# Side-chain swaps in a minibinder for a Gimesia HPF/RaiA family protein

The starting design is a 92-residue minibinder that lays a four-stranded sheet against the strands of its target, an HPF/RaiA family ribosome-associated protein from Gimesia. Both the structures and the binding changes described here come from computation, not from experiment.

Target sequence: MMKEYKFELVASPKDCSSRAREFIETQWMNAVERVEDWIKAVSISLTDLNGPRGGLGKRCCIVVHSRTGSPIIVKETHEKATIAFRNAIKRTAHSLKRKVARKREYKRKRYLFDIDE

Starting design: GSLRSEAVGGEVLVQVVDGEVWLYIDREDGIQYFRVTRDNVDEALEKVRRALPDISREELERILRTIREALELARRDKDLFTTVMLRIRRSQ

Here is the predicted structure of the unmutated complex.
Amino acid sequence: MMKEYKFELVASPKDCSSRAREFIETQWMNAVERVEDWIKAVSISLTDLNGPRGGLGKRCCIVVHSRTGSPIIVKETHEKATIAFRNAIKRTAHSLKRKVARKREYKRKRYLFDIDE
Amino acid sequence: GSLRSEAVGGEVLVQVVDGEVWLYIDREDGIQYFRVTRDNVDEALEKVRRALPDISREELERILRTIREALELARRDKDLFTTVMLRIRRSQ
């Protein structure tokens, strides 16, 4: 399996085991499958905030560099890391799909007007 | 007022991608981002000071060194993709 874009998971081994890394990568790839051609690079960061048991202590931050425009940046916090990264992936995929839909609409409009340009 | 001492201090990410350097500053209300070049490093550090007003001089120097290293890496290797996370302690 080969990604067409650069992918990085930024986390200490303490915060993310090898098995967790593989799971996060799979969840990400599934979530963005239909828009992966628009992705240049993705970093997913996992951080243990607060450290207290039962608090909102885990954060997932996702940065997507798409082929156009400014990066998409999402932050999610939850006491459980799995929920934090699932929520972050969901929000990021949604934002990316919206950005792609806008670009497709703009290209369609520009094509209709290019006769005069 | 009081520090949110129950929370880990702020975070700064320095990322090299496609020959560019990006700075991400974790704030309570979101993440600021800024593309760093050799010409705007002072502006990038000012954004850090504004976002993290309790940051120490030592921590700012650490960020500066990381940014300078990232700029050199980005210049030398246009295919490099890497991110450095800097955990920032708040003054007590």
């Amino acid at each position: 399996m080969m990604k067409e874009y650069k992918f990085e998971l930024v986390a200490s081994p303490k915060d993310c085991s090898s098995r967790a890394r593989e799971f996060i990568e799979t969840q990400w790839m599934n979530a963005v499958e239909r828009v992966e051609d628009w992705i240049k690079a993705v970093s997913i960061s996992l951080t243990d905030l607060n450290g207290p048991r039962g608090g909102l202590g885990k954060r997932c931050c996702i940065v997507v560099h798409s082929r156009t425009g400014s990066p998409i940046i999402v932050k999610e916090t939850h006491e459980k890391a799995t929920i934090a990264f699932r929520n972050a992936i969901k929000r990021t995929a949604h934002s990316l799909k919206r950005k792609v839909a806008r670009k497709r609409e703009y290209k369609r409009k520009r094509y209709l007007f290019d006769i005069d340009e | 007022g009081s520090l949110r001492s129950e929370a880990v201090g702020g975070e700064v990410l320095v990322q090299v991608v496609d020959g560019e350097v990006w700075l991400y500053i974790d704030r309570e209300d979101g993440i600021q981002y800024f593309r760093v070049t050799r010409d705007n490093v002072d502006e990038a550090l000012e954004k850090v000071r504004r976002a993290l007003p309790d940051i120490s001089r030592e921590e700012l120097e650490r960020i500066l060194r990381t940014i300078r290293e990232a700029l050199e890496l980005a210049r030398r290797d246009k295919d490099l993709f890497t991110t450095v996370m800097l955990r920032i302690r708040r003054s007590q």

In the middle of the interface, binder Gln15 hydrogen-bonds to target Ser43 and His65, while binder Val17, Trp22 and Tyr24 gather around that same histidine. Binder Tyr24, Ile31 and Tyr33 cover a mostly nonpolar patch made of target Cys61, Val63, Pro71 and Ile73. On the other side, binder Phe81 and Thr83 meet the target's first strand. The binder also makes salt bridges, from Glu11 to target Arg59, Asp18 to target Lys40, and Asp26 to target Arg59 and Lys75.

Each design below is built on the best design so far and compared with it.

## Q15R

Were the binder to take on Q15R, the predicted result would be a large loss of binding. Gln15, on the binder's first strand, links target Ser43 and His65 through its neutral amide. With arginine, no reliable bound arrangement emerges. A longer, charged side chain probably cannot reproduce those hydrogen bonds in the space available.

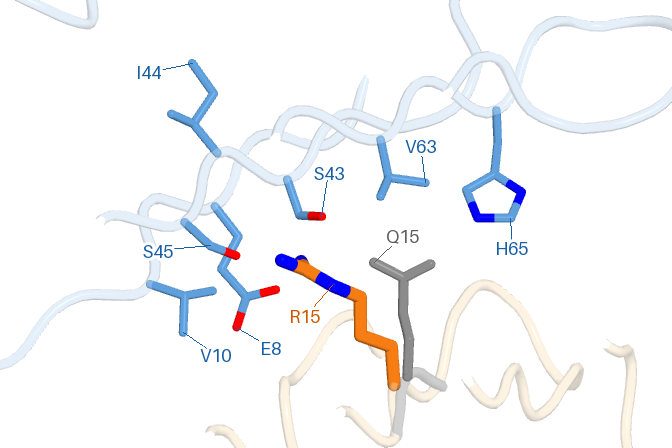
Q15R laid onto the earlier design's pose, with the old side chain in gray, the new one in orange and target residues, including Ser43 and His65, in blue. Dashes in these pictures mark polar contacts in a single prediction; the text counts only contacts that most of the models share.

## V8N, V17S, W22N and R27Q

Together, V8N, V17S, W22N and R27Q are predicted to be very unfavorable for binding. Binder Val17 and Trp22 normally rest against target His65, Val8 grazes target Asp48 and Leu49, and Arg27 bonds through its backbone to target Lys75. The variant's placement is uncertain. Stripping nonpolar cover from the histidine may hurt, but no single swap can be blamed.

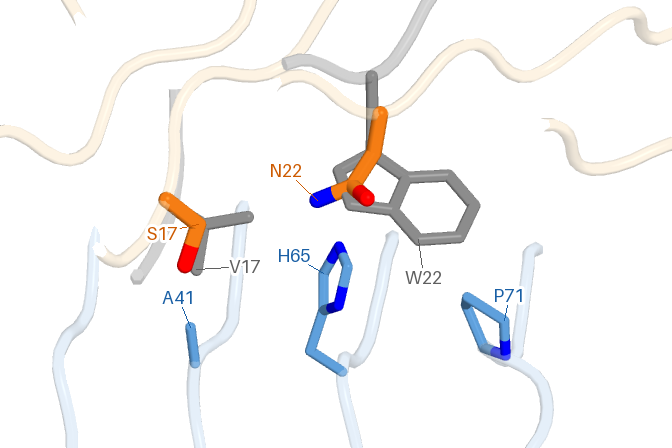
W22N and V17S beside target Ala41, His65 and Pro71.

## W22T

With W22T, the binder's computed affinity for the target falls. On the binder's second strand, the broad indole of Trp22 lies against target His65 and Pro71. Threonine keeps no lasting contact, so in this design it seems too short to make up for the ring.

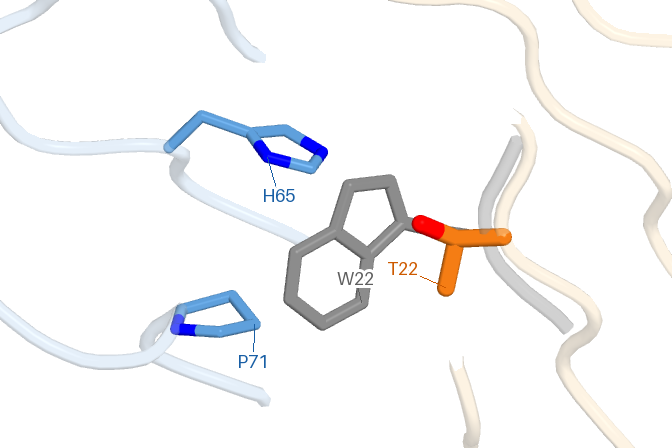
W22T next to target His65 and Pro71.

## F81V

Making the swap F81V is expected to cost binding. Phe81 reaches from a binder loop across two target strands, touching Lys6 to Glu8 on one and Ala41 to Ser43 on the other. The valine design has no dependable pose, plausibly because a small branched side chain cannot span that surface.

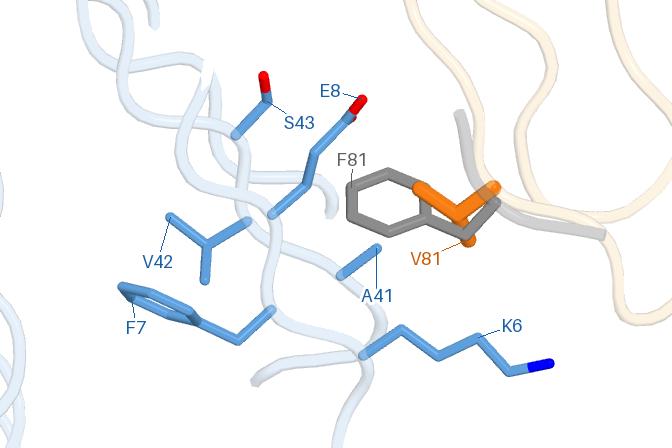
F81V among target Lys6, Phe7, Glu8, Ala41, Val42 and Ser43.

## V17I, D18E, D26F and F81I

The combination of V17I, D18E, D26F and F81I is unfavorable for predicted binding. The first two swaps are conservative, but D26F removes the acid that pairs with target Arg59 and Lys75, and F81I removes the binder's loop aromatic. Either could matter, though the complex is too uncertain to trace new contacts.

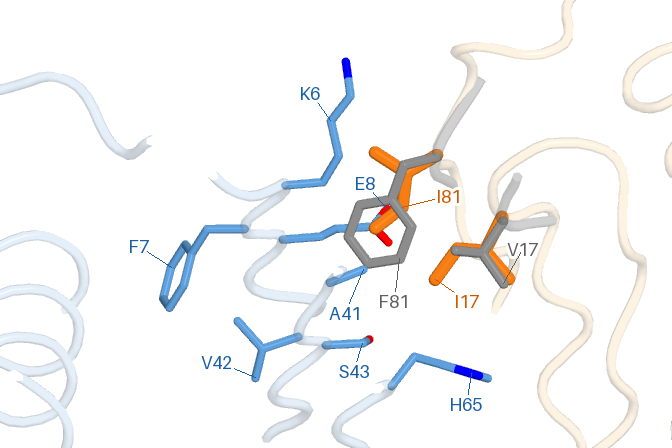
F81I and V17I near target Lys6, Glu8, Ala41, Ser43 and His65.

## F81Y

With F81Y, modelled affinity drops. Tyrosine keeps much of the phenylalanine's packing and adds hydrogen bonds to the backbone of target Val42 and Ser43. However, it no longer touches target Phe7, and binder Gln15 loses its bond to target Ser43. The hydroxyl appears to disturb more than it contributes.

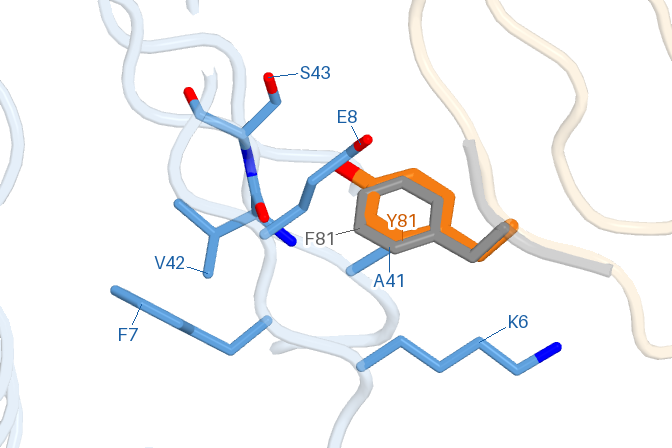
F81Y with target Lys6, Phe7, Glu8, Val42 and Ser43.

## D18W

Were the binder to carry D18W, it would be expected to lose a great deal of binding. Asp18 sits in a binder loop and pairs with target Lys40. Tryptophan removes the charge and adds considerable bulk, and the design finds no convincing placement. The lost salt bridge or a strained loop could be responsible.

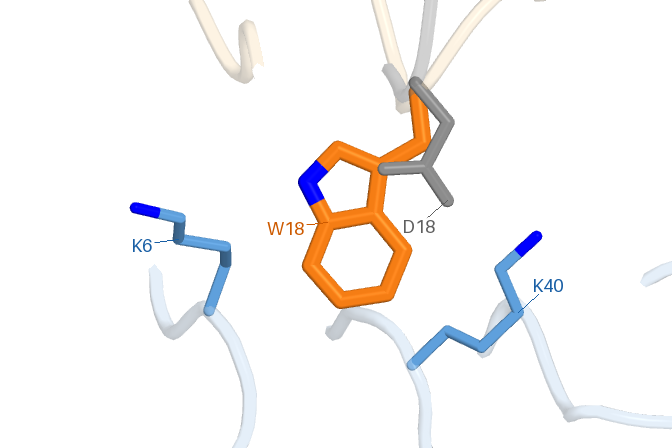
D18W near target Lys6 and Lys40.

## F81R

F81R is strongly unfavorable for computed binding. It replaces the ring spanning two target strands with a flexible, positive side chain near target Lys6, and the pose becomes unreliable. Taken with the valine and tyrosine results, this suggests a site suited to a flat, wholly nonpolar ring.

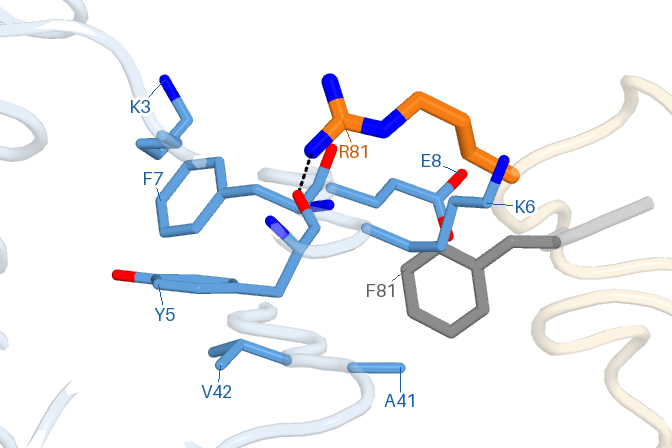
F81R near target Lys6, Phe7, Glu8, Ala41 and Val42.

## V17F

With V17F, predicted affinity rises sharply. Valine on the binder's first strand reaches only target His65. Phenylalanine keeps that contact and extends to target Lys40 and Ala41, likely covering nonpolar surface that valine leaves open, including the lysine's hydrocarbon stem. This becomes the best design so far.

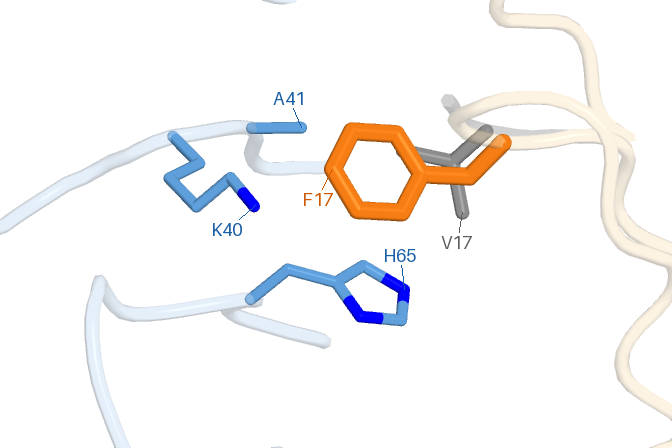
V17F against target Lys40, Ala41 and His65.

## Y24R, D26N, E28Y and I31V

Introducing Y24R, D26N, E28Y and I31V would, by the prediction, cause a large loss of binding. Binder Arg24 touches target Cys61 in place of Val63, Ile73 and His65. Binder Asn26 cannot keep the salt bridges to target Arg59 and Lys75, and Val31 loses target Ile73.

The whole binder shifts, and its Gln15 lets go of target Ser43. New contacts, including a backbone hydrogen bond from binder Tyr28 to target Arg59, apparently do not compensate.

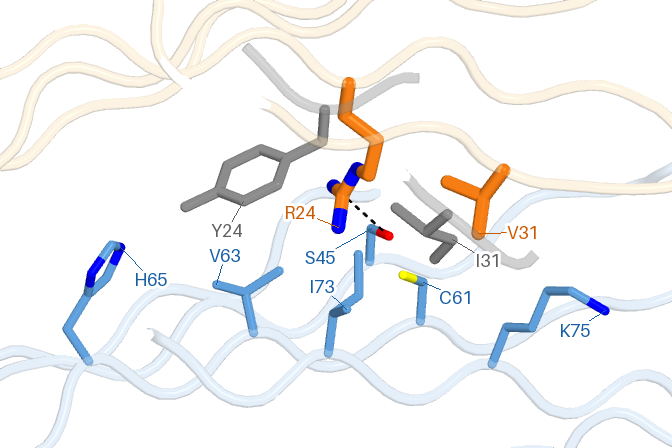
Y24R and I31V near target Cys61, Val63, His65, Ile73 and Lys75.

## W22K

W22K is predicted to be favorable for binding, and it joins Phe17 in the best design so far. The contacts don't explain why: lysine gives up the packing against target His65 and Pro71, and binder Tyr24 loses its hydrogen bond to that histidine. Perhaps Phe17, absent when threonine was tried, makes the tryptophan dispensable.

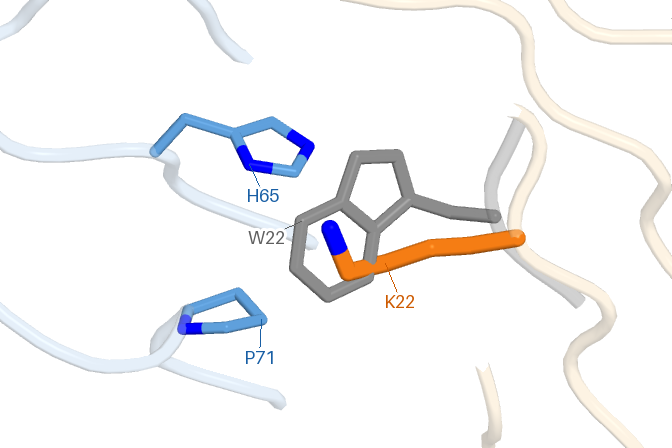
W22K beside target His65 and Pro71.

## T82V

With T82V, expected affinity falls. On the binder's fourth strand, threonine and the similarly shaped valine both only brush target Glu8. Binder Glu11 even regains a salt bridge to target Arg59, so the contacts offer no clear reason for the loss.

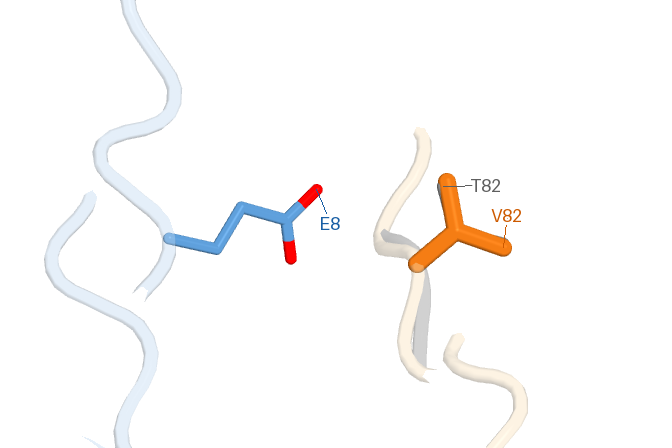
T82V next to target Glu8.

## R87P

Were the binder to take on R87P, its modelled binding would be about the same. Proline on the fourth strand removes a positive charge close to target Lys14, but makes no lasting contact itself. Binder Val8 gains a backbone hydrogen bond with target Leu49, while binder Met85 leaves target Val10. These effects may cancel, and Arg87 stays.

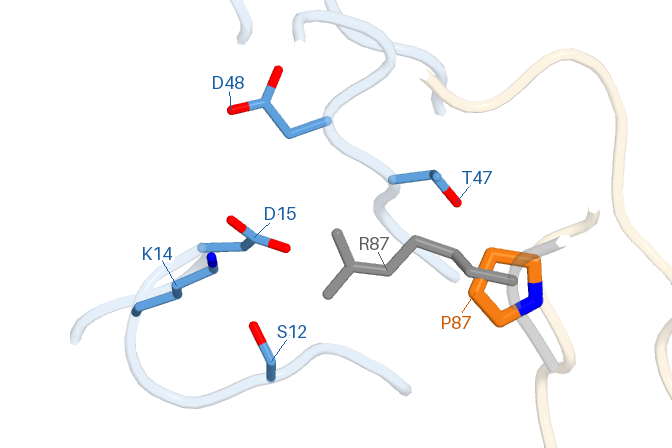
R87P near target Lys14, Thr47 and Asp48.

## I31V

I31V is roughly neutral for predicted binding. The shorter side chain on the binder's third strand still meets target Ile73 and Lys75 but misses Cys61, and binder Met85 again leaves target Val10. Reaching the cysteine seems to matter little. The best design so far keeps Ile31.

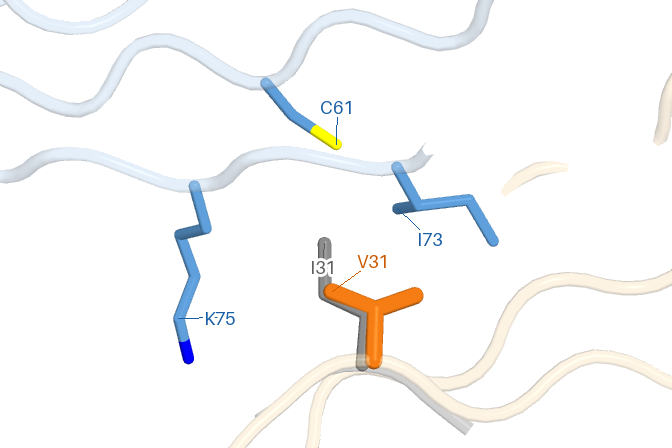
I31V with target Cys61, Ile73 and Lys75.

## E11L, K22Y, T82V and L86I

With E11L, K22Y, T82V and L86I, computed affinity rises, and all four are carried forward. Binder Leu11 trades a hydrogen bond to target Thr47 for nonpolar contact with Thr47 and Leu49, and binder Tyr22 returns a ring to target His65. Binder Val82 still only skims target Glu8, and Ile86 makes no persistent contact.

Elsewhere, new hydrogen bonds join binder Val8, Glu28 and Arg87 to target Leu49, Lys75 and Thr47 respectively, although some packing on target Arg59 and Cys61 is lost. Leu11 and Tyr22 are plausible contributors, but the gain belongs to the set, especially as T82V alone is predicted to hurt.

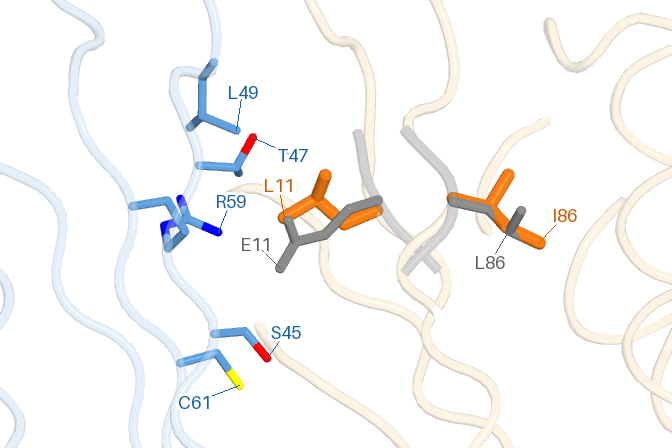
E11L and L86I near target Thr47, Leu49 and Arg59.

## V8N, L13V, Q15I and Y24I

Adding V8N, L13V, Q15I and Y24I is expected to bring a severe loss of binding. Before these swaps, binder Val8 rests on target Leu49, Leu13 grazes target Ser45, and Tyr24 covers target Val63 and Ile73. Isoleucine at binder position 15 cannot hydrogen-bond to target Ser43 or His65. With so much altered and no trustworthy pose, the causes cannot be separated.

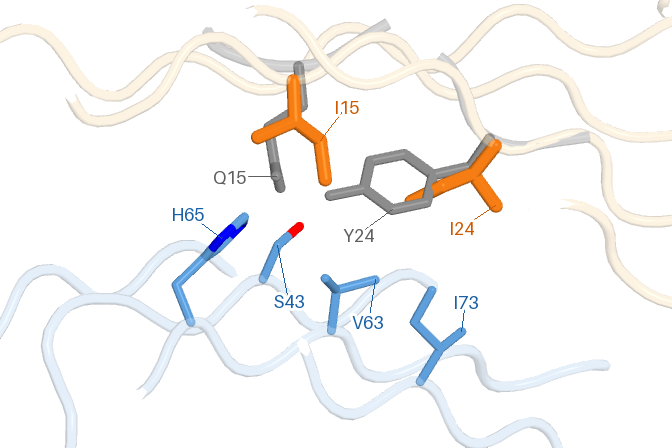
Q15I and Y24I among target Ser43, Val63, His65 and Ile73.

## F17V

F17V is unfavorable for modelled binding. Going back to valine keeps target His65 in reach but gives up Lys40 and Ala41. This mirrors the earlier V17F result and supports the value of the ring's extra reach, even with a different neighbor at binder position 22.

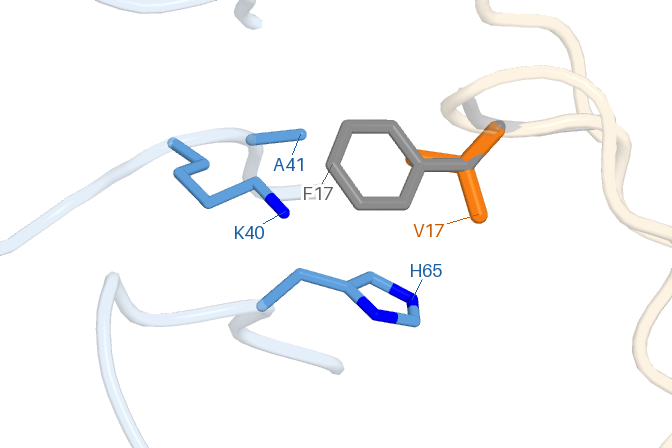
F17V with target Lys40, Ala41 and His65.

## Q15F, R27K, D29F and V82I

With Q15F, R27K, D29F and V82I, predicted affinity falls steeply. Binder Phe15 presses against target Ser43 and Val63 but loses the hydrogen bonds to Ser43 and His65. The other swaps change little directly: binder Lys27 keeps its backbone bond to target Lys75, and Phe29 and Ile82 stay peripheral. Losing the glutamine is the likeliest cause, though it is not isolated here.

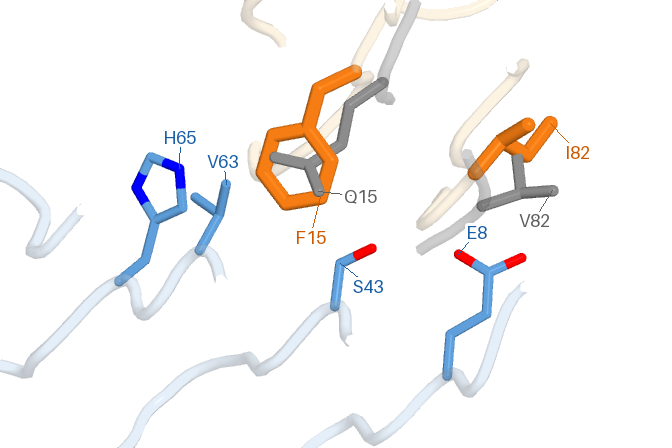
Q15F and V82I near target Glu8, Ser43, Val63 and His65.

## R4Y, Y24K, Y33M and L80M

Were the binder to adopt R4Y, Y24K, Y33M and L80M, the computed result would be a large loss of binding. Binder Lys24 touches target Cys61 instead of Val63 and Ile73. Binder Met33 takes over some of that patch but loses target Pro71 and the tyrosine's hydrogen bond to target Ser70. The loop swaps at binder positions 4 and 80 make little or no contact, so suspicion falls on the two missing rings.

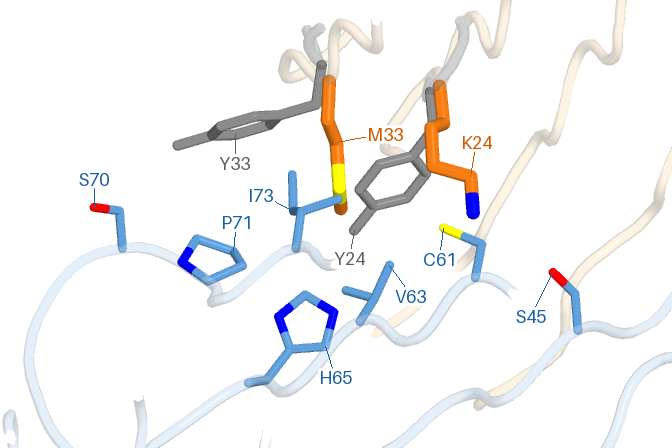
Y33M and Y24K near target Cys61, Val63, Ser70, Pro71 and Ile73.

## The resulting design and what the target wants

The best design overall carries E11L, V17F, W22Y, T82V and L86I. It is predicted to bind far better than the start, with a confidently modelled interface.

Final sequence: GSLRSEAVGGLVLVQVFDGEVYLYIDREDGIQYFRVTRDNVDEALEKVRRALPDISREELERILRTIREALELARRDKDLFVTVMIRIRRSQ

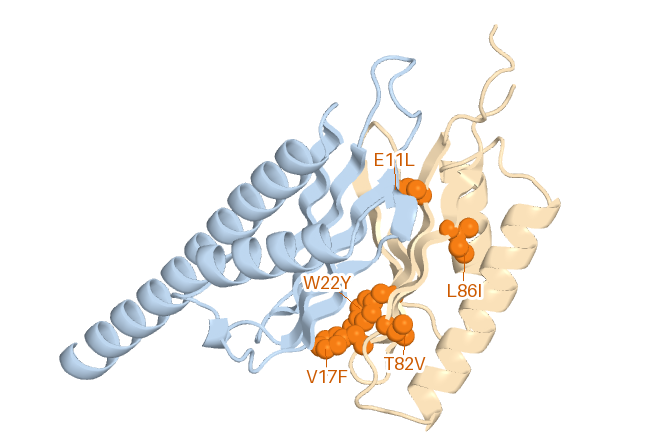
The final complex, with the target in pale blue, the binder in pale orange and the side chains that differ from the start as orange spheres.

The predictions favor a polar center surrounded by aromatic rings. At binder position 15, they favor glutamine bonding to target Ser43 and His65. Phenylalanine suits binder position 17, over target Lys40, Ala41 and His65, and position 81, across the target strands bearing Glu8 and Val42. These three choices have direct support from single swaps.

On evidence from combined swaps, the predictions also favor binder Tyr24 and Tyr33 over the target's Val63, Pro71 and Ile73 patch, Asp26 facing target Arg59 and Lys75, and Leu11 beside target Thr47 and Leu49. Binder positions 31 and 87 tolerate the changes tried, while the preference at position 22 seems to depend on its neighbors.

The changes to avoid, by these predictions, are arginine or a nonpolar residue at binder position 15, a smaller, charged or hydroxyl-bearing replacement for Phe81, tryptophan at position 18, and probably a positive side chain at position 24.